A lysine lies among the exposed side chains of a β-sheet, its long hydrocarbon stem and charged tip sharing the surface with a tyrosine, a phenylalanine and several isoleucines. This patch, on a MinD family ATPase domain protein from Bacillus, was the site for a nanobody design. Every structure and binding verdict here came from computation, and nothing was measured.

The target sequence: MGGFQLEDDIVGYFKQVERYDYIIIDLDKKFFYMEVVQLKTNITSLKISLNLDKDETIIAGNVKQYDPSRLESLIQSFKHTAQTCLEHNLRSPEELFTFWKGN

The starting nanobody: EVQLVESGGGLVQPGGSLRLSCAASGFDSIRYSAIGWVRRAPGKGEELVAYIIVVVSSTDYADSVKGRFTISADISKNTAYLQMNSLRVEDTAVYYCAKATNVGGGYFSHWGQGTLVTVSS

Computed backbone of the complex, before any changes:
């Protein structure tokens, strides 16, 4: 992976404390599951699933440690990712990653 | 629509064991659900005892029951279980099975009727 340098990238490194592990992409059931992992400790801080047919979101983990507005933003970002998977027939985390690299 | 029916409660001596069952019925598989066990003792509020995110078998437990209770699910029977070992008098409560939408925030969309567990000499 090649990086490019901008001044904001250095600031971004201080703000990039979490990664998102997309674990289940089930287009037939419109069900998606991801985990939020703290980069410093490698501890899963949130477990989030979406069922888009039922408009259900399940959140577990250290929910109270998150500002409510950040949690809502994360949920909406995950919903957008799930919709991208539906629109482009991305059936695995590997296909999603490949799609993101080409766009 | 999802219905949850608990069973397996009863009277047991301290140190004993019980296994609670939560049979789900309706059109959905529990595979895509989070199932929790919540207990309510007289004069106390609700306590989330354990939960499972079924599809990934991810579990967690209240500190008060860690090492003694085990939550599990059998997708083929659409049933979740709570194995309660080394029971103590303070475990006496009505135990409810519930389908969670926000486990950390305590939001549950569907509840069973409850099953009474009494731990007494």
């Amino acid at each position: 992976m090649g990086g490019f340098q901008l001044e904001d990238d250095i600031v971004g490194y201080f703000k990039q404390v979490e990664r998102y592990d997309y674990i289940i992409i089930d287009l037939d059931k419109k069900f998606f599951y991801m985990e939020v992992v703290q980069l410093k400790t490698n501890i899963t801080s949130l477990k989030i699933s979406l069922n888009l047919d039922k408009d259900e979101t399940i959140i577990a983990g250290n929910v109270k440690q998150y500002d409510p507005s950040r949690l809502e933003s994360l949920i909406q970002s995950f919903k957008h990712t799930a919709q991208t998977c539906l629109e482009h027939n991305l059936r695995s985390p590997e296909e999603l990653f490949t799609f993101w690299k080409g766009n | 629509e999802v219905q949850l029916v608990e069973s397996g409660g009863g009277l047991v001596q301290p140190g004993g064991s019980l296994r609670l069952s939560c049979a789900a019925s309706g059109f959905d598989s529990i595979r895509y659900s989070a199932i929790g066990w919540v207990r309510r003792a007289p004069g106390k509020g609700e306590e989330l005892v354990a939960y499972i995110i079924v599809v990934v078998s991810s579990t967690d437990y209240a500190d008060s029951v860690k090492g003694r209770f085990t939550i599990s699910a059998d997708i083929s029977k659409n049933t979740a279980y709570l194995q309660m070992n080394s029971l103590r008098v303070e475990d006496t409560a009505v135990y409810y099975c519930a389908k969670a939408t926000n486990v950390g925030g305590g939001y549950f969309s569907h509840w069973g009727q409850g099953t009474l567990v009494t731990v007494s000499s």

Residues are numbered sequentially along each chain, with no antibody scheme. A script chose the mutations, always in the binder, and each mutant was compared with its parent, the best design up to that point.

The first mutant combined I53→F and V55→I in CDR2 with V103→I in CDR3. I53 had touched target Y33 and K47, V55 had met target I24 and F31, and V103 had rested on target A60 while pairing backbones with I59. Following these mutations, predicted binding was enhanced, and the mutant became the parent. F53 kept the old contacts and added target S49, I58 and A60, while both new isoleucines kept their predecessors' partners. The ring's wider reach was a plausible cause, though the three changes were not separated.

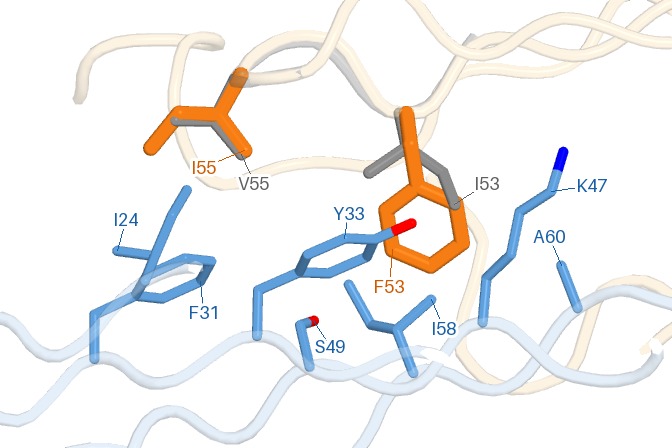
I53→F and V55→I, with old side chains in gray, new ones in orange, and target residues including F31, Y33, K47 and I58 in blue. These views use one predicted model apiece and draw its polar contacts as dashes; a bond that most other predictions lack is treated as absent in the text.

V56→F changed a CDR2 valine that lay against target I24 and Y33. The computed verdict was a severely impaired binder, and the parent stayed. The mutant could not be placed reliably on the target, perhaps because the ring needed more room than this spot offered.

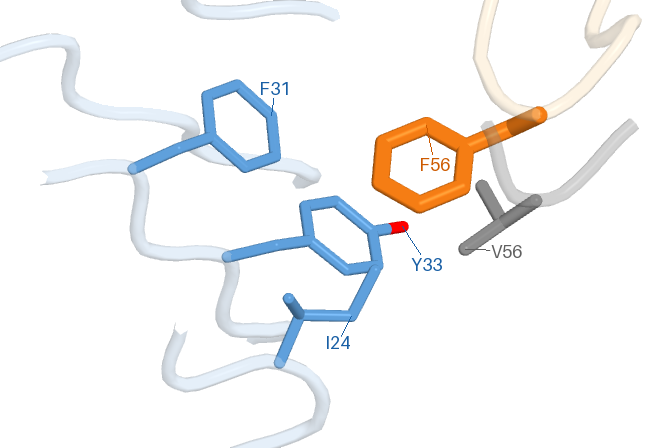
V56→F beside target I24, F31 and Y33.

I103→W replaced the isoleucine that touched target A60 and paired backbones with I59. The prediction suggested better binding, and the tryptophan was carried forward. Its backbone now bonded to target T57, and it contacted T57, I59, V63, L71 and I75. Next door, binder N102 gained hydrogen bonds to the backbones of target D55 and T57 and a contact with E56. The loop had apparently shifted along the target strand, letting the large ring cover more hydrophobic surface.

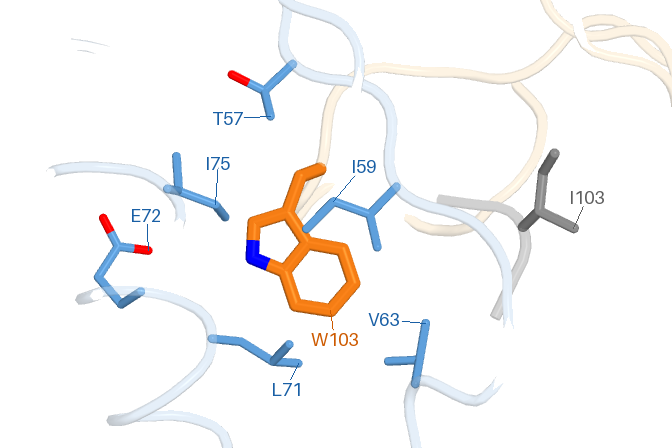
I103→W near target T57, I59, V63, L71 and I75, with the old binder laid onto the new pose.

I55→V restored the original valine where the parent's isoleucine touched target F31. With this mutation, the binder was expected to bind worse, so I55 stayed. The valine reached both target I24 and F31, so the list of partners did not explain the drop. Isoleucine's extra carbon may simply have filled the space better.

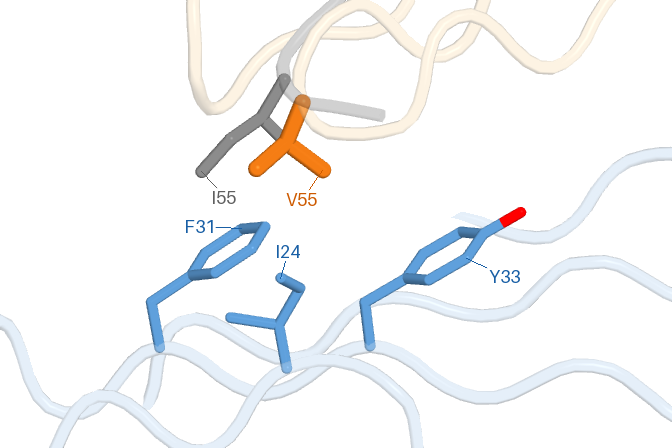
I55→V beside target I24, F31 and Y33.

Y32→V, Y51→F and V56→T came together. Y32, in CDR1, had leaned on target F31, Y51 on target A60, and V56 on target I24 and Y33. For this trio, the modelled verdict was strongly unfavorable, and none was kept. No dependable complex emerged. Losing a ring, removing a hydroxyl or putting a polar group into a greasy contact could each have been responsible.

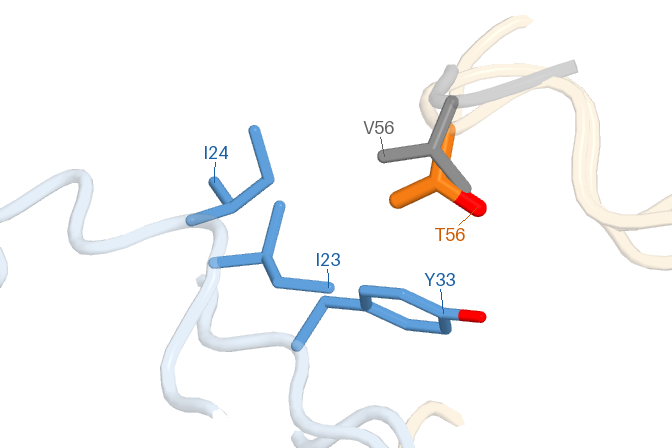
V56→T near target I23, I24 and Y33, with the mutant laid onto the parent's pose.

The next mutant carried N102→D, W103→I, G104→A and Y107→E, all in CDR3. N102 and W103 had held the target backbone at D55 and T57, with the tryptophan reaching as far as target L71 and I75. G104 and Y107 had no lasting contacts. After these mutations, predicted binding was enhanced, and all four passed into the parent.

I103 and A104 both formed backbone hydrogen bonds with target I59. I103 lay against target I58 and A60, and A104 against target I59 and V63, while D102 only grazed I59 and E107 stayed clear of the target. Elsewhere, binder A34 gained target I58 and binder F53 gained target S49, although binder S58 no longer nestled against target K47. Snug strand pairing may have outweighed the lost tryptophan surface, but no single mutation could take the credit.

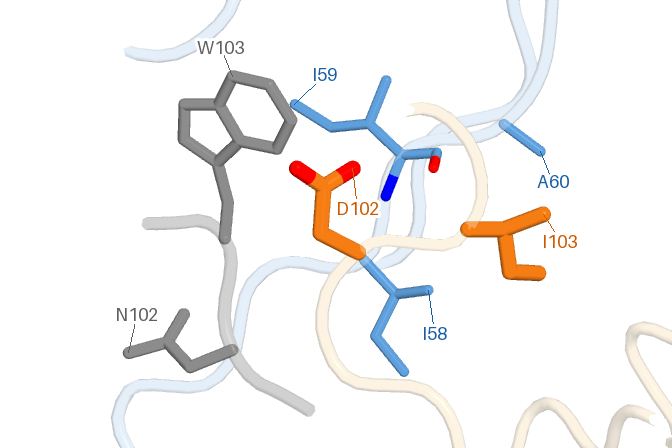
W103→I and N102→D near target I58, I59 and A60, with the old binder laid onto the new pose.

A34→L enlarged a CDR1 alanine that sat against target I58. Modelling suggested much poorer binding, and the alanine stayed. Leucine still touched I58, but binder F53 and I103 both lost target A60, and I103 lost its backbone bond to target I59. The added bulk probably wedged the neighboring contacts apart.

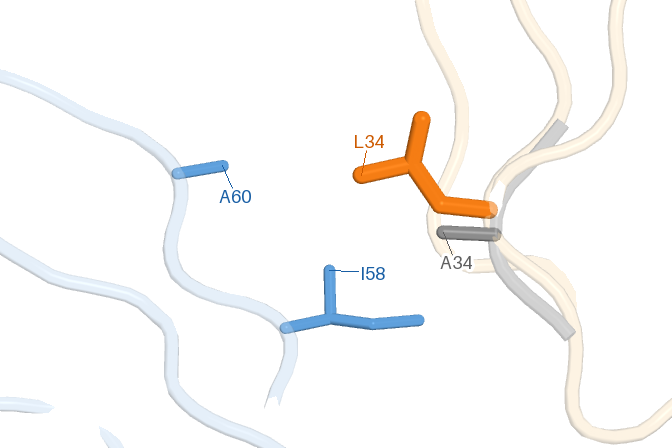
A34→L beside target I58 and A60.

S58→D replaced a CDR2 serine that was hydrogen-bonded to target K47. With aspartate there, the binder was predicted to bind far worse, and the change was dropped. D58 did form a salt bridge with the lysine. However, the hydrogen bonds from binder Y32 to target D26 and from binder Y51 to target K47 disappeared, as did the contact between binder V56 and target I24. The new charge pair seemed to cost more in its surroundings than it earned.

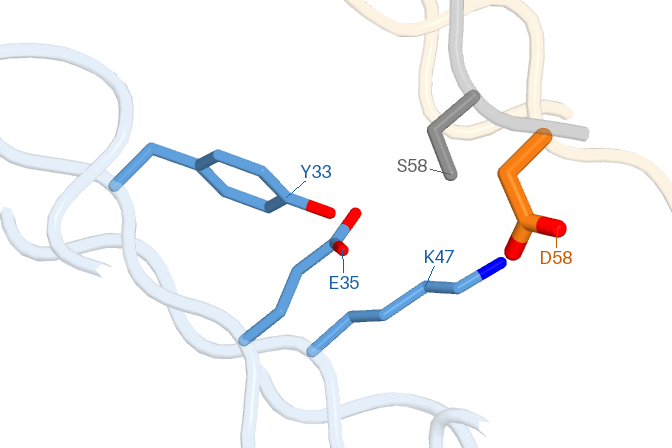
S58→D beside target Y33, E35 and K47.

T101→E altered a CDR3 threonine that only brushed target T57 and I58. Here the computed verdict was neutral, and the parent was retained. Glutamate skimmed the same residues, suggesting that this side chain contributed little in either form.

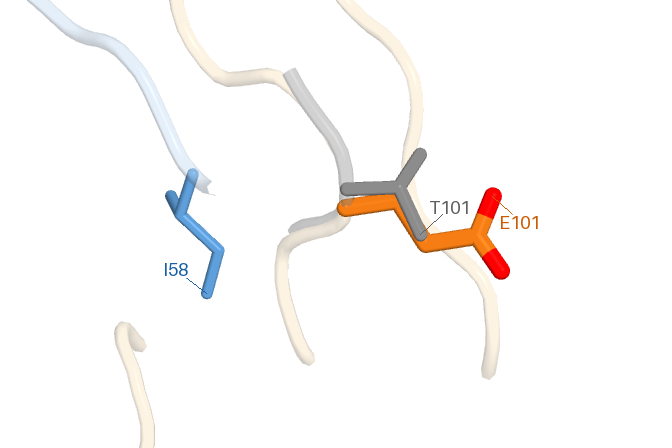
T101→E near target I58.

S58→Q returned to the serine bonded to target K47, this time with an uncharged replacement. Following the mutation, predicted binding was sharply reduced, and serine stayed. Glutamine lay along the lysine, but binder Y32 and Y51 again lost their hydrogen bonds, and binder I103 lost target I58. Since an acid and an amide did similar damage, size was a likelier problem than charge.

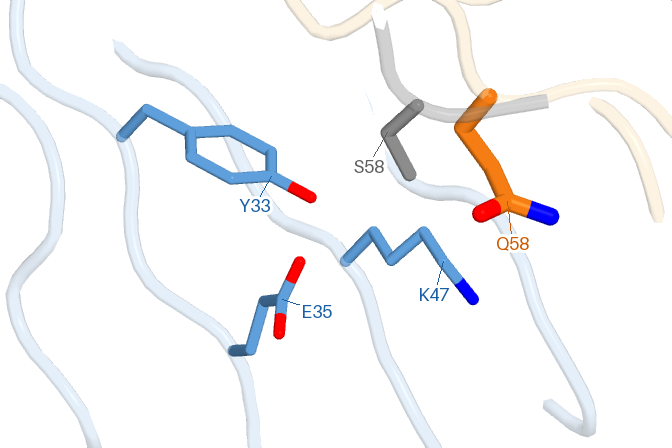
S58→Q beside target Y33, E35 and K47.

F53→L exchanged the ring that spanned target Y33, K47, S49, I58 and A60 for a branched chain. The modelled verdict was a greatly impaired binder, so F53 remained. Leucine made only glancing contacts and missed S49 altogether. Binder S58 settled against target K47, but binder Y51 and the backbone of binder T59 lost their hydrogen bonds to it, and binder V56 lost target I24. The ring apparently both filled the center and kept its neighbors in place.

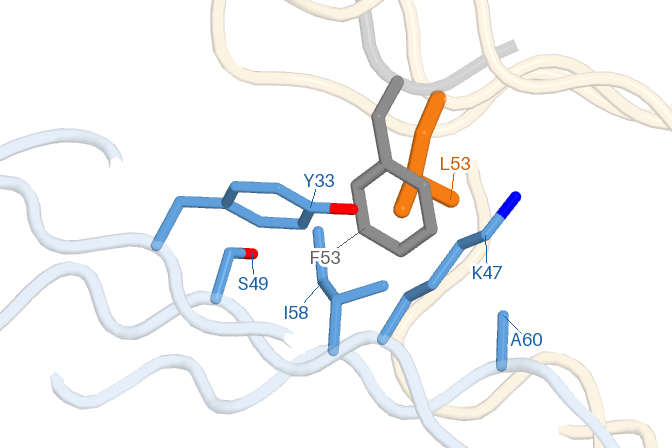
F53→L among target Y33, K47, S49, I58 and A60.

Y32→K, Y51→D, F53→Q and V56→M were made at once. Y32 had bonded to target D26 and touched K29 and F31, while Y51 had bonded to target K47 and touched A60. F53 had covered the central patch, and V56 had met target I24 and Y33. The calculation suggested far poorer binding, and the set was discarded. It yielded no trustworthy binding arrangement, plausibly because so much aromatic surface had gone, though the blame could not be apportioned.

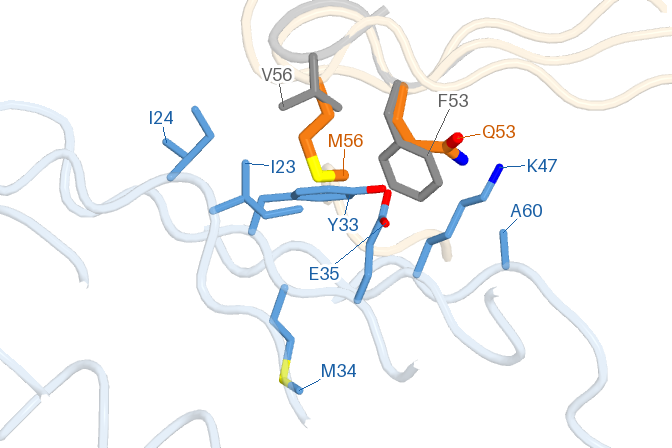
F53→Q and V56→M near target I24, Y33, K47 and A60, with the mutant laid onto the parent's pose.

Another mutant joined F53→L to T101→L and A104→D. F53 had occupied the center, T101 had lightly met target T57 and I58, and A104 had paired backbones with target I59 while touching I59 and V63. With these changes, the binder was expected to bind much worse, and the parent stood.

L101 gained a contact with target E56 and a backbone bond to I59, but D104 kept only target V63, and L53 only target Y33 and K47. Binder Y51, V56 and T59 suffered the same losses as with F53→L alone, so that mutation may have been enough to explain the result.

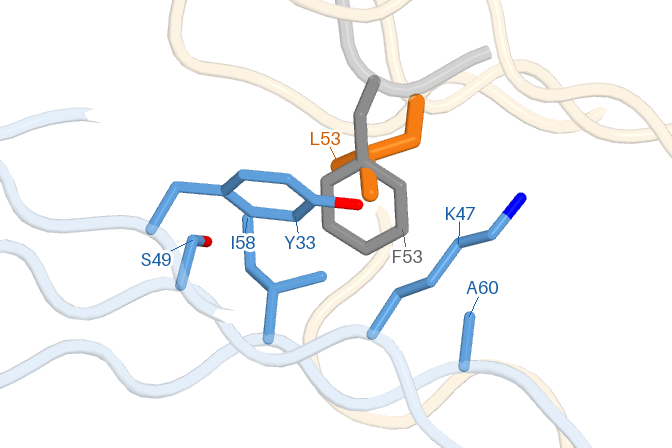
F53→L in the triple mutant, among target Y33, K47, S49, I58 and A60.

S109→D changed a CDR3 serine with no persistent target contact. For this mutation, the predicted verdict was favorable, and D109 joined the parent. The aspartate sat near target E56, where like charges would ordinarily repel, so the contacts did not explain the gain.

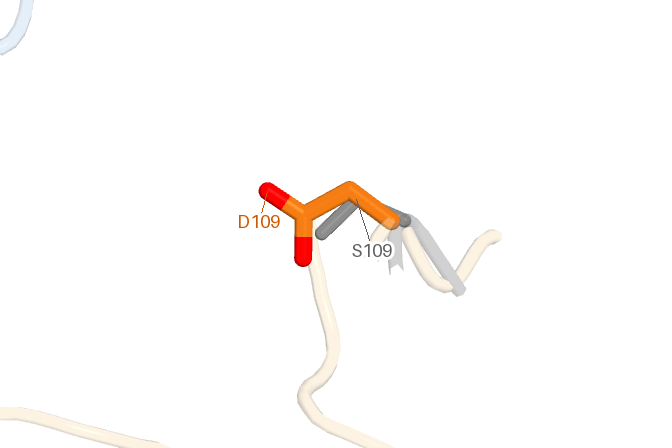
S109→D, with no target residue close enough to be drawn.

F53→E, S57→G, A100→V and I103→V followed as a group. F53 had bridged the patch from target Y33 to A60, and S57 had no regular partner. A100 had grazed target E56 and I58, while I103 had held target I59 and A60. Following these mutations, computed binding was greatly reduced, and none was retained. The complex was too uncertain to interpret. A charge in place of the central ring was a reasonable suspect, though it was not tested alone.

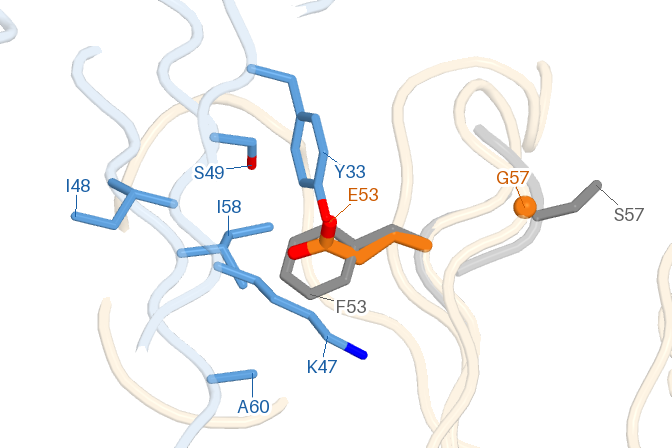
F53→E and S57→G near target Y33, K47, S49 and I58, with the mutant laid onto the parent's pose.

F53→M put a flexible hydrophobic chain where the ring had met target Y33, K47, S49, I58 and A60. The predicted verdict was a badly impaired binder, and phenylalanine stayed. Methionine reached only target Y33 and K47, and binder Y51 and T59 lost their hydrogen bonds to the lysine. As with leucine, greasiness seemed no substitute for a broad, flat shape.

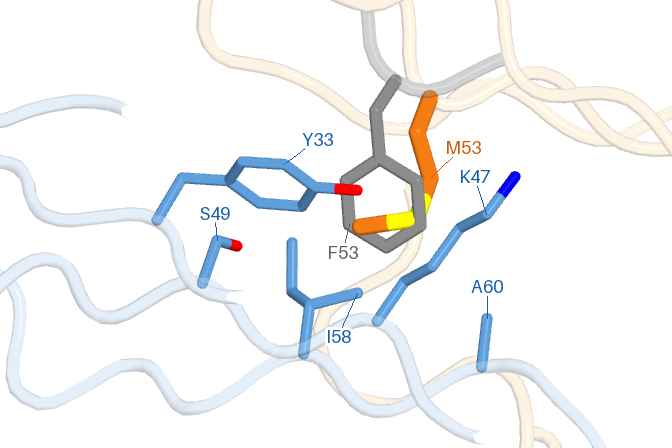
F53→M among target Y33, K47, S49, I58 and A60.

A100→K lengthened a CDR3 alanine in faint contact with target E56 and I58. Modelling pointed to much poorer binding, and the parent was kept. No convincing docked structure was found. A long, charged side chain may have had nowhere to go beside this hydrophobic stretch of the target.

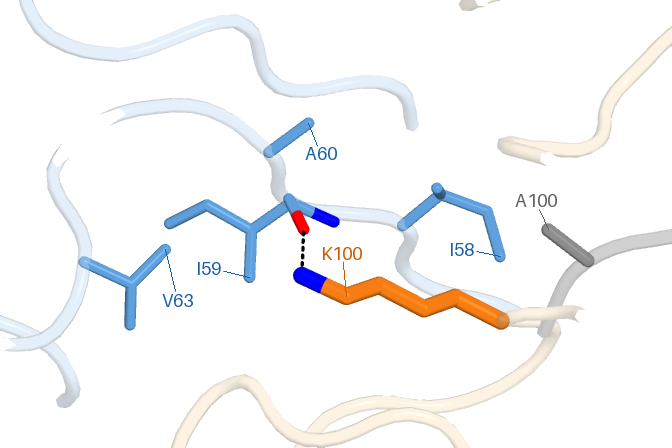
A100→K near target I58, I59, A60 and V63.

A34→G, S58→K and D102→R changed all three CDRs. A34 had rested on target I58, S58 had hydrogen-bonded to target Y33 and K47, and D102 had brushed target I58 and I59. With these mutations, the binder was predicted to bind far worse, and they were set aside. Its position on the target could not be settled. A bulky positive residue beside target K47 could have contributed, but so could either of the other changes.

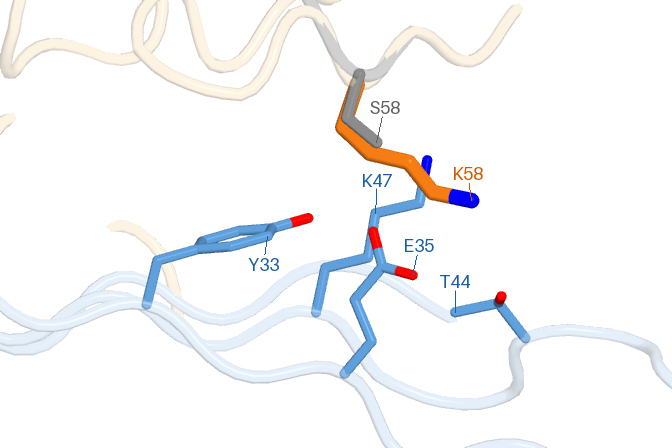
S58→K near target Y33, E35, T44 and K47, with the mutant laid onto the parent's pose.

The best design overall was the parent that emerged from S109→D, and it was predicted to bind far better than the start, with a confidently modelled interface. Relative to the starting nanobody, it carried I53→F, V55→I, N102→D, V103→I, G104→A, Y107→E and S109→D.

Its sequence: EVQLVESGGGLVQPGGSLRLSCAASGFDSIRYSAIGWVRRAPGKGEELVAYIFVIVSSTDYADSVKGRFTISADISKNTAYLQMNSLRVEDTAVYYCAKATDIAGGEFDHWGQGTLVTVSS

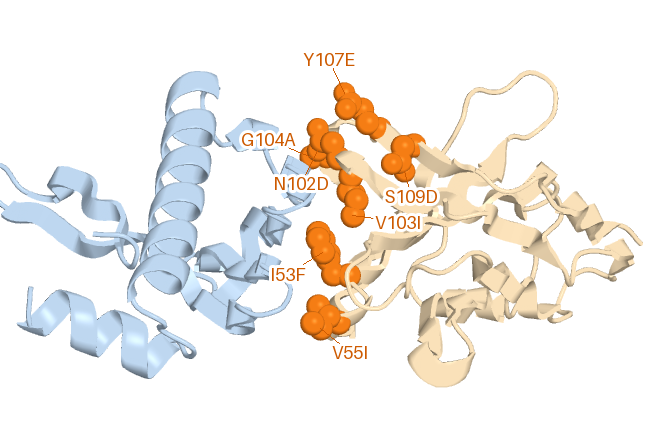
The final complex, with the target in pale blue, the binder in pale orange, and side chains that differ from the start as orange spheres.

Against this target, the predictions favored a phenylalanine at binder position 53, spread across target Y33, K47, S49, I58 and A60. Around it, binder Y51, S58 and the T59 backbone hydrogen-bonded to target K47. Binder I55 and V56 supplied branched hydrophobic side chains for target I24, F31 and Y33, with isoleucine preferred to valine at 55. Binder Y32 bonded to target D26, and binder K99, which was never varied, formed a salt bridge with target E56.

In CDR3, the favored arrangement paired the binder's backbone with target I59 through the modest hydrophobic residues I103 and A104, although tryptophan at 103 had helped in an earlier version of the loop. Position 101 tolerated glutamate, and aspartate was preferred at 109 for no evident reason.

The predictions argued against giving up the ring at binder position 53 and against adding bulk at 34, 56, 58 or 100. Even a salt bridge to the target's lysine fared worse than a small serine that left the surrounding hydrogen bonds intact.